Q: What surface does the binder cover?

A: A patch of loops and neighboring helices, mixing polar, charged and aromatic side chains, on a MurNAc-LAA domain-containing protein from Chloroflexota. The structures and outcomes discussed here all come from computation, with no experimental test.

Q: The target sequence is: MGIIAGHWQSDSGAICDDGLQEVDVNLQIAQATVELLRAQGYRAELLAEFDPALDGYVAAALVSVHCDSCVADLSGFKVARLTDSAVPETEDRLVDALYQAYEVETGLAPHPNTITNDMRQYHAFRRIAPATPGAIIECGFLGGDRLMLTHQQDRVARGIAEGIIAFLSPE

The starting minibinder, our first reference, is: QEFYAERDGDSYLLSDADGNVLMRIEDYDLSPSSISDDATARENFEYFARKYFANPAMVENAIRLAEENGLI

Predicted starting complex, target first:
């Protein structure tokens, strides 16, 4: 299965006033998530934002790891998938598993009202094989959730990894 | 801080003087349906610029450069 480090090898992502860049946070979380999946015996690989491997990508799942903007007064996470999925029931199960596990592990509340159409039309979802289930997670706001995203990345990565494992091994 | 613009396929890039890419925006992101229905390219670009840059001066510079290059 594939884990995208959002913005990695593409751009900075969000840039906060203190110089923190989203890409560094995304890469750290995505690397930790891959390590946890591998430690549990899953084949997992780290992917760049526009990795050539995404063209026709066949896997049990693809999850893209991002963080939202540096606004200080918003908090929460969100998970989205492709609007017109070829595998909507499978992808809904992936999305639901991520929502459940991430909330349990981090204690962050879902923030689905800020999901945009560009998230539902995320470039990787349109490049991967139609039968490959894909999701994007915005792990929290770099401002409002700063402590979680920079100092408690073990909980963040565990939330993502446990959601993926629950999806891959139902029951 | 001075930004430099370039086209890379379906993407518009803003870089600093050292060549670091500070913002990447795809053509799809500026479409009317990207953020909400009936949004203009300018409204969508401003949305993404504010998500990318916490510093208002950087947002203003990104908007100005996009205008100068005919993106918005």
């Amino acid at each position: 299965m594939g884990i995208i480090a959002g913005h990695w090898q593409s751009d900075s992502g969000a840039i906060c006033d203190d110089g923190l860049q989203e890409v560094d946070v995304n890469l750290q979380i995505a690397q930790a998530t891959v390590e946890l999946l591998r430690a549990q015996g899953y084949r997992a690989e780290l992917l760049a934002e526009f990795d050539p491997a995404l063209d026709g990508y066949v896997a049990a799942a693809l999850v893209s790891v991002h963080c939202d903007s540096c606004v200080a007064d918003l908090s929460g996470f969100k998970v989205a998938r492709l609007t017109d999925s070829a595998v909507p029931e499978t992808e809904d199960r992936l999305v639901d598993a991520l929502y459940q596990a991430y909330e349990v592990e981090t204690g962050l509340a879902p923030h689905p009202n800020t999901i945009t159409n560009d998230m539902r039309q995320y470039h990787a979802f349109r490049r991967i094989a139609p039968a490959t289930p894909g999701a994007i997670i915005e792990c929290g706001f770099l401002g409002g959730d700063r402590l979680m995203l920079t100092h408690q990345q073990d909980r963040v990565a565990r939330g993502i990894a446990e959601g993926i494992i629950a999806f891959l091994s139902p029951e | 801080q001075e930004f430099y613009a370039e086209r890379d396929g379906d993407s518009y890039l803003l870089s600093d003087a050292d060549g670091n890419v500070l913002m990447r925006i795809e053509d799809y992101d500026l479409s009317p349906s990207s953020i909400s229905d009936d949004a203009t390219a300018r409204e969508n670009f401003e949305y993404f610029a504010r998500k990318y840059f916490a510093n208002p001066a950087m947002v203003e510079n990104a908007i100005r450069l996009a205008e100068e290059n005919g993106l918005i």

Each step alters the reference, the best binder so far. What does Lys51Glu + Tyr52Trp + Ala54Gly do?

A: In the binder's first helix, Lys51 forms a salt bridge with target Asp68, and Tyr52 hydrogen-bonds to target Asp11. Ala54, just beyond, touches target Cys16. The combination is predicted to be harmful. Trp52 keeps the hydrogen bond, but Glu51 faces Asp68 with a like charge and Gly54 loses Cys16. Either change could contribute.

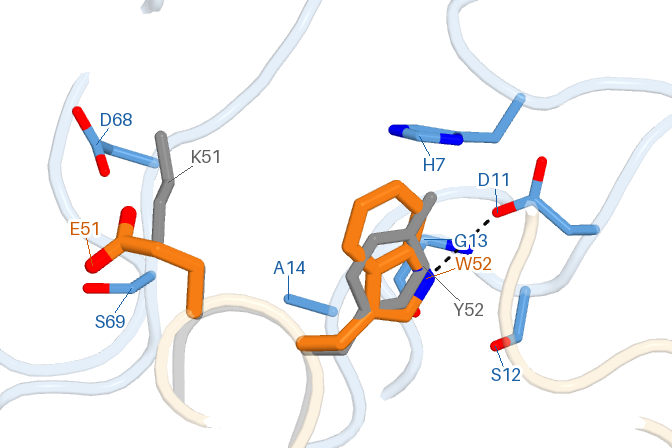
Tyr52Trp and Lys51Glu near target Asp11 and Asp68, with old side chains gray, new ones orange and target residues blue. Only one of the repeated predictions is pictured each time, with dashes for its possible hydrogen bonds; the text counts only contacts that most of the models share.

Q: What about Glu26Tyr?

A: Glu26, on the binder's third strand, lies against target Phe50 and His123. This substitution is predicted to be very harmful. Tyrosine keeps Phe50 but loses His123, perhaps because its rigid ring fits the space poorly.

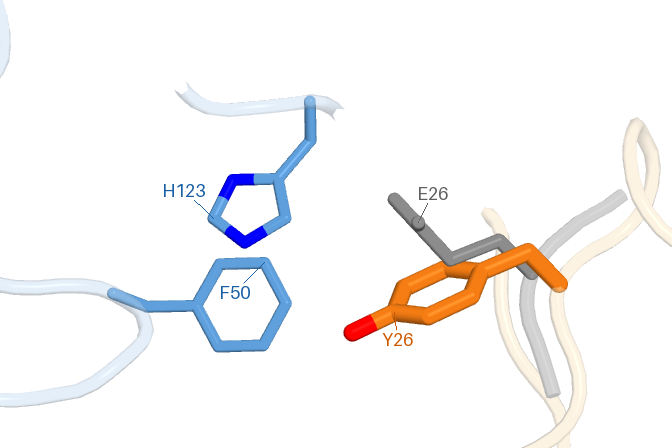
Glu26Tyr beside target Phe50 and His123.

Q: And Ser15Val?

A: Ser15, on the binder's second strand, makes no lasting contact with the target. The predicted effect is harmless, with little change either way. Valine also stays off the interface, which probably explains why. The starting design remains the reference.

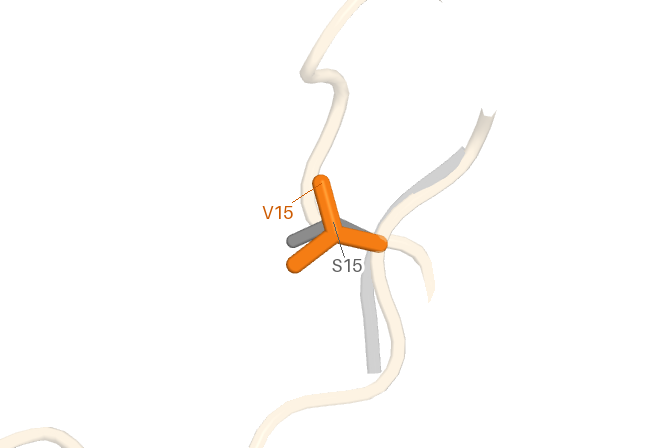
Ser15Val, with no target residue near enough to draw.

Q: How does Tyr28Glu + Asp29Tyr + Ile35Val fare?

A: All sit in a binder loop. Tyr28 touches target Gln121, Asp29 lies near the similarly charged target Asp118, and Ile35 rests on target Thr116. Together they are predicted to be harmful. Glu28 gains a salt bridge to target Arg126 and Tyr29 meets Asp118, while Val35 only grazes Thr116. That looser fit may matter, but no substitution is isolated.

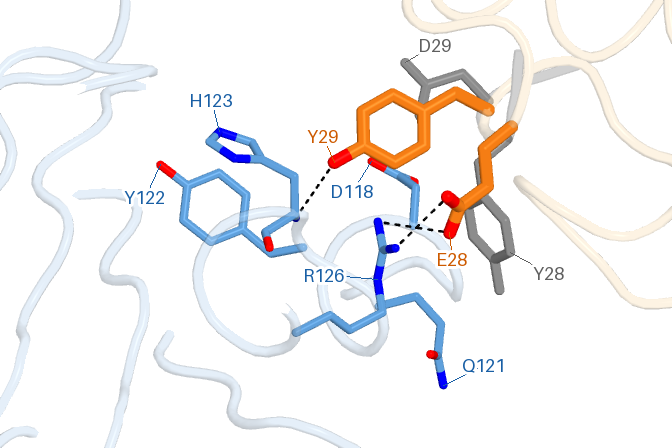
Tyr28Glu and Asp29Tyr near target Asp118, Gln121 and Arg126.

Q: What happens with Arg24Met + Tyr28His + Tyr52His?

A: Arg24, on the binder's third strand, hydrogen-bonds to target Ser10 and lies along target Asp11 and Phe50. Tyr28 meets Gln121 on the target, and Tyr52 bonds to Asp11. This step is predicted to be severely harmful. The binder has no reliable placement, so new contacts cannot be read. Methionine lacks arginine's hydrogen-bond donors and histidine has less reach than tyrosine, so several anchors may fail together.

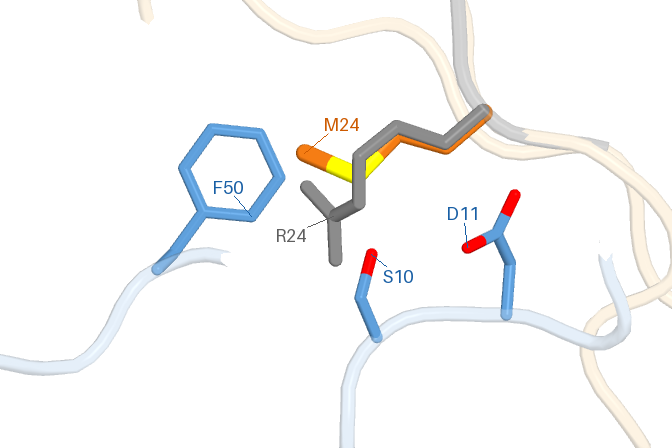
Arg24Met laid onto the reference pose, near target Ser10, Asp11 and Phe50.

Q: And Arg24Lys alone?

A: This keeps the positive charge of the arginine that bonds to target Ser10. It is predicted to be harmful. Lysine still touches target Asp11 and Phe50, but the Ser10 bond disappears, suggesting that the reach and geometry of arginine's guanidinium group matter beyond charge.

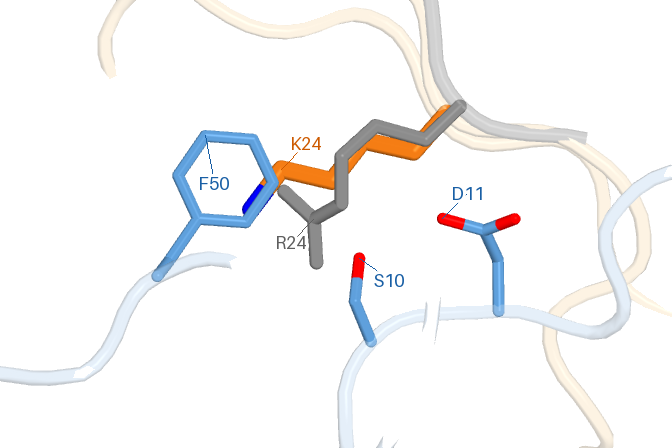
Arg24Lys beside target Ser10, Asp11 and Phe50.

Q: What does Ser34Gly do?

A: Ser34, in the binder loop, makes backbone hydrogen bonds with target Asn117 and Asp118. The substitution is predicted to be helpful, and becomes part of the reference. Gly34 keeps the Asp118 bond while binder Ile35 takes up Asn117. Binder Tyr28 now hydrogen-bonds to target Gln121 and touches target Arg126, and binder Asp29 no longer sits close to Asp118. Glycine's backbone freedom probably lets the loop settle better.

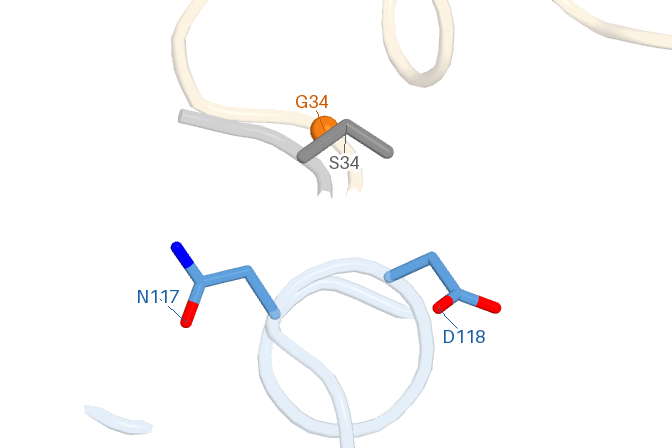
Ser34Gly next to target Asn117 and Asp118.

Q: How about Asp37Leu + Phe48Glu + Lys51Ser?

A: In this reference, loop residue Asp37 hydrogen-bonds to target Asn117. On the binder helix, Phe48 covers target Asp118 and Lys51 pairs with target Glu138. The set is predicted to be harmful. Leu37 touches Asn117 without bonding, Glu48 brings negative charge near Asp118, and Ser51 forms no salt bridge. A poorer match to the acidic surface is a plausible cause.

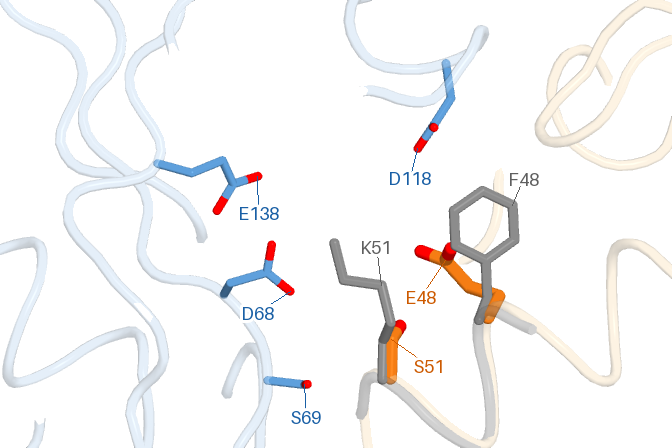
Lys51Ser and Phe48Glu near target Asp68, Asp118 and Glu138.

Q: What comes of Val21Ile + Tyr47Trp + Phe53Glu?

A: Binder loop residues Val21 and Phe53 contact target Asp11 and Ile15 respectively, and helix residue Tyr47 touches target Thr116. The prediction is a strongly harmful effect, with no dependable bound arrangement. Putting a charge against nonpolar Ile15 could be costly, as could crowding from the larger side chains.

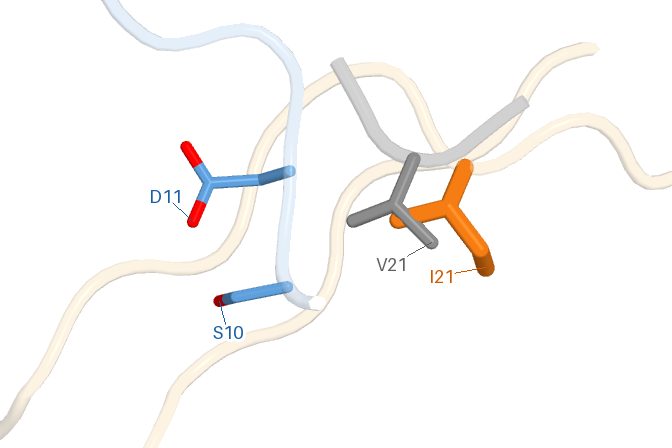
Val21Ile laid onto the reference pose, near target Ser10 and Asp11.

Q: And Tyr28Gln + Ile35Arg + Phe53Thr?

A: Tyr28 engages target Gln121 and Arg126, Ile35 sits on target Thr116, and Phe53 covers target Ile15. These are predicted to be very harmful together, leaving the binder's position uncertain. Each puts a more polar side chain at a contact, so lost nonpolar packing may be responsible, though the blame cannot be divided.

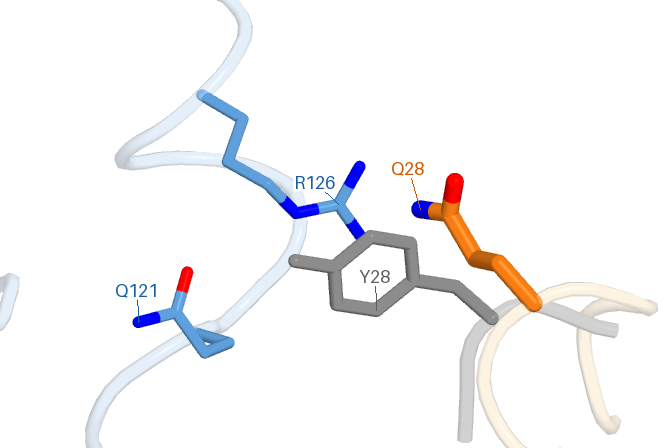
Tyr28Gln laid onto the reference pose, near target Gln121 and Arg126.

Q: What about Glu26Leu + Ser33Tyr + Ile35Pro?

A: Glu26 touches target Phe50 and His123, and here pairs with target Arg126. Ser33 and Ile35 hydrogen-bond to target Asn117 through the backbone, with Ile35 also meeting target Thr116. This step is predicted to be helpful, giving a new reference. Leu26 keeps both ring contacts, unlike the earlier tyrosine. Tyr33 lies against target Gln121 and Arg126, while binder Tyr28 lets go of Gln121. Pro35 keeps its predecessor's contacts and adds target Asp118. Better packing and a stiffer loop may share the credit.

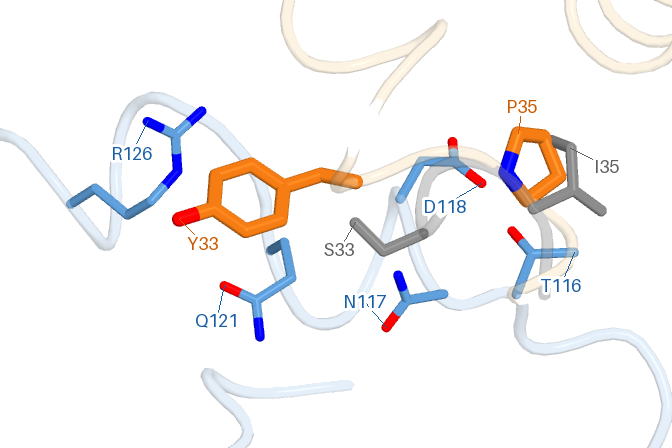
Ile35Pro and Ser33Tyr near target Thr116, Asn117, Asp118, Gln121 and Arg126.

Q: How does Arg24Lys + Pro32Val + Phe53Tyr turn out?

A: Arg24 bonds to target Ser10, backbone included. Loop residue Pro32 only brushes target Asn117, and Phe53 rests on target Ile15. A large harmful effect is predicted, and no trustworthy pose emerges. Lysine was already unfavorable alone. Removing proline's constraint or adding a hydroxyl near Ile15 may compound that.

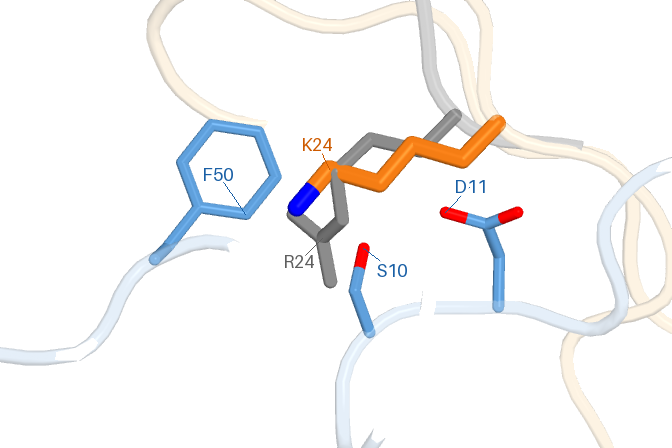
Arg24Lys laid onto the reference pose, near target Ser10, Asp11 and Phe50.

Q: What does Leu14Val + Tyr28Glu + Asp37Glu do?

A: Leu14, on the binder's second strand, is off the interface. Tyr28 now just skims target Arg126, and Asp37 hydrogen-bonds to target Asn117. The trio is predicted to be helpful and is carried into the reference. Val14 stays clear of the target, Glu37 touches Asn117 without the bond, and Glu28 forms a salt bridge with Arg126. That bridge may contribute, although it also appeared in an unfavorable step. Here it replaces a tyrosine that had little contact left to lose.

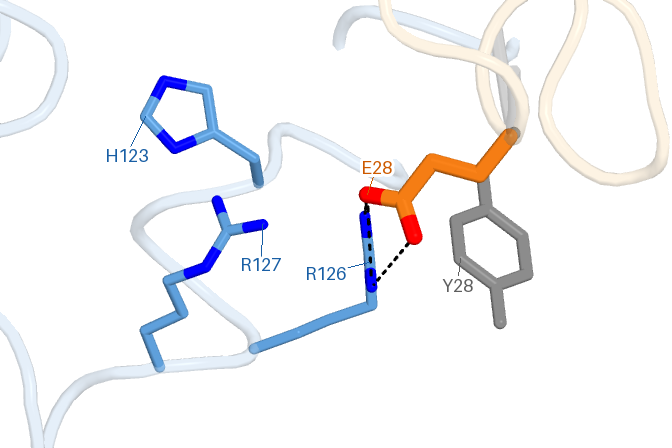
Tyr28Glu near target His123, Arg126 and Arg127.

Q: And Leu13Val + Pro35Val + Glu37Asp?

A: Leu13, also on the second strand, has no persistent target contact. Pro35 meets target Thr116, Asn117 and Asp118, and Glu37 touches Asn117. The result is predicted to be harmless but no improvement, so the reference stands. Val13 remains off the interface, Val35 keeps Thr116 and Asn117 but loses Asp118, and Asp37 regains its hydrogen bond. Gains and losses may cancel. Valine at 35 is evidently tolerated in this setting.

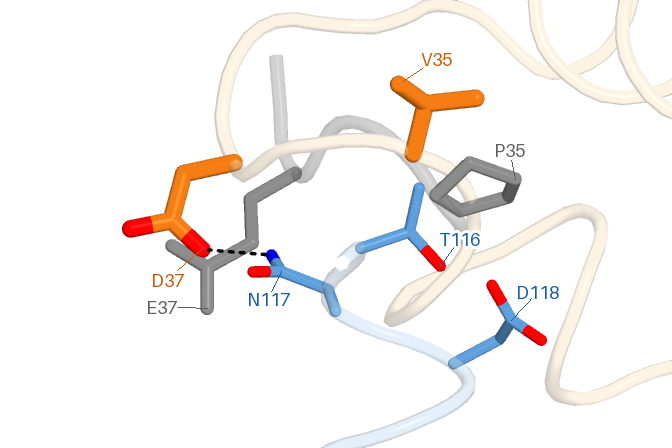
Pro35Val and Glu37Asp beside target Thr116, Asn117 and Asp118.

Q: What about Tyr33His?

A: Tyr33 lies against target Gln121 and Arg126. Histidine is predicted to be harmless, leaving things about level and the reference unchanged. It keeps Gln121 but loses Arg126, suggesting that the ring's contact with Arg126 is dispensable.

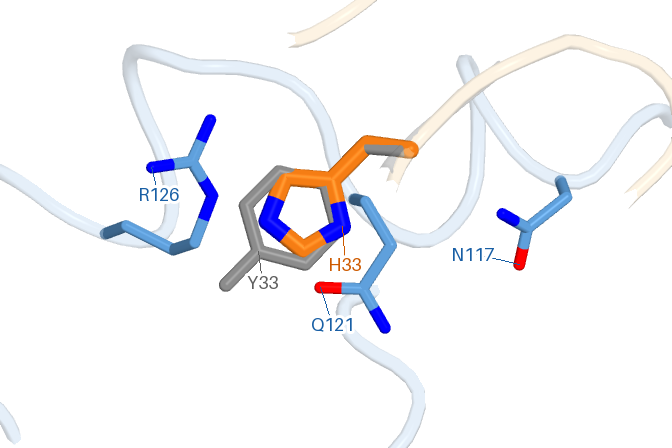
Tyr33His near target Asn117, Gln121 and Arg126.

Q: Which design is best overall?

A: The one carrying Leu14Val + Glu26Leu + Tyr28Glu + Ser33Tyr + Ser34Gly + Pro35 in place of Ile35 + Asp37Glu. It is predicted to be far better than the start, with a confidently modelled interface.

Its sequence is: QEFYAERDGDSYLVSDADGNVLMRILDEDLSPYGPSEDATARENFEYFARKYFANPAMVENAIRLAEENGLI

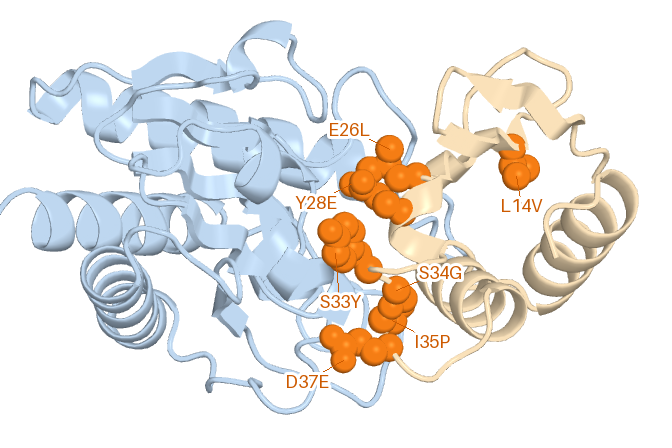
The final complex, with the target pale blue, the binder pale orange and side chains that differ from the start as orange spheres.

Q: What does this target want from a binder?

A: The predictions favor holding the target loop from Ser10 to Cys16 with backbone hydrogen bonds from binder positions 21, 22, 52 and 54, plus arginine at 24 to reach Ser10. They also favor keeping binder Tyr52 by target Asp11, Phe53 over target Ile15, Phe48 against target Asp118 and Lys51 near target Asp68, though these were only changed in groups.

Along the target stretch from Thr116 to Arg126, they favor glycine at binder position 34, proline or valine at 35, and a tyrosine or histidine ring at 33. Leucine at 26 suits target Phe50 and His123, and glutamate at 28 complements Arg126 in the remodelled loop. Of these gains, only the glycine is shown on its own.

The predictions argue against lysine at 24 and tyrosine at 26. More tentatively, they discourage acidic side chains at 48 and 51, facing target aspartates, and more polar replacements for binder Phe53.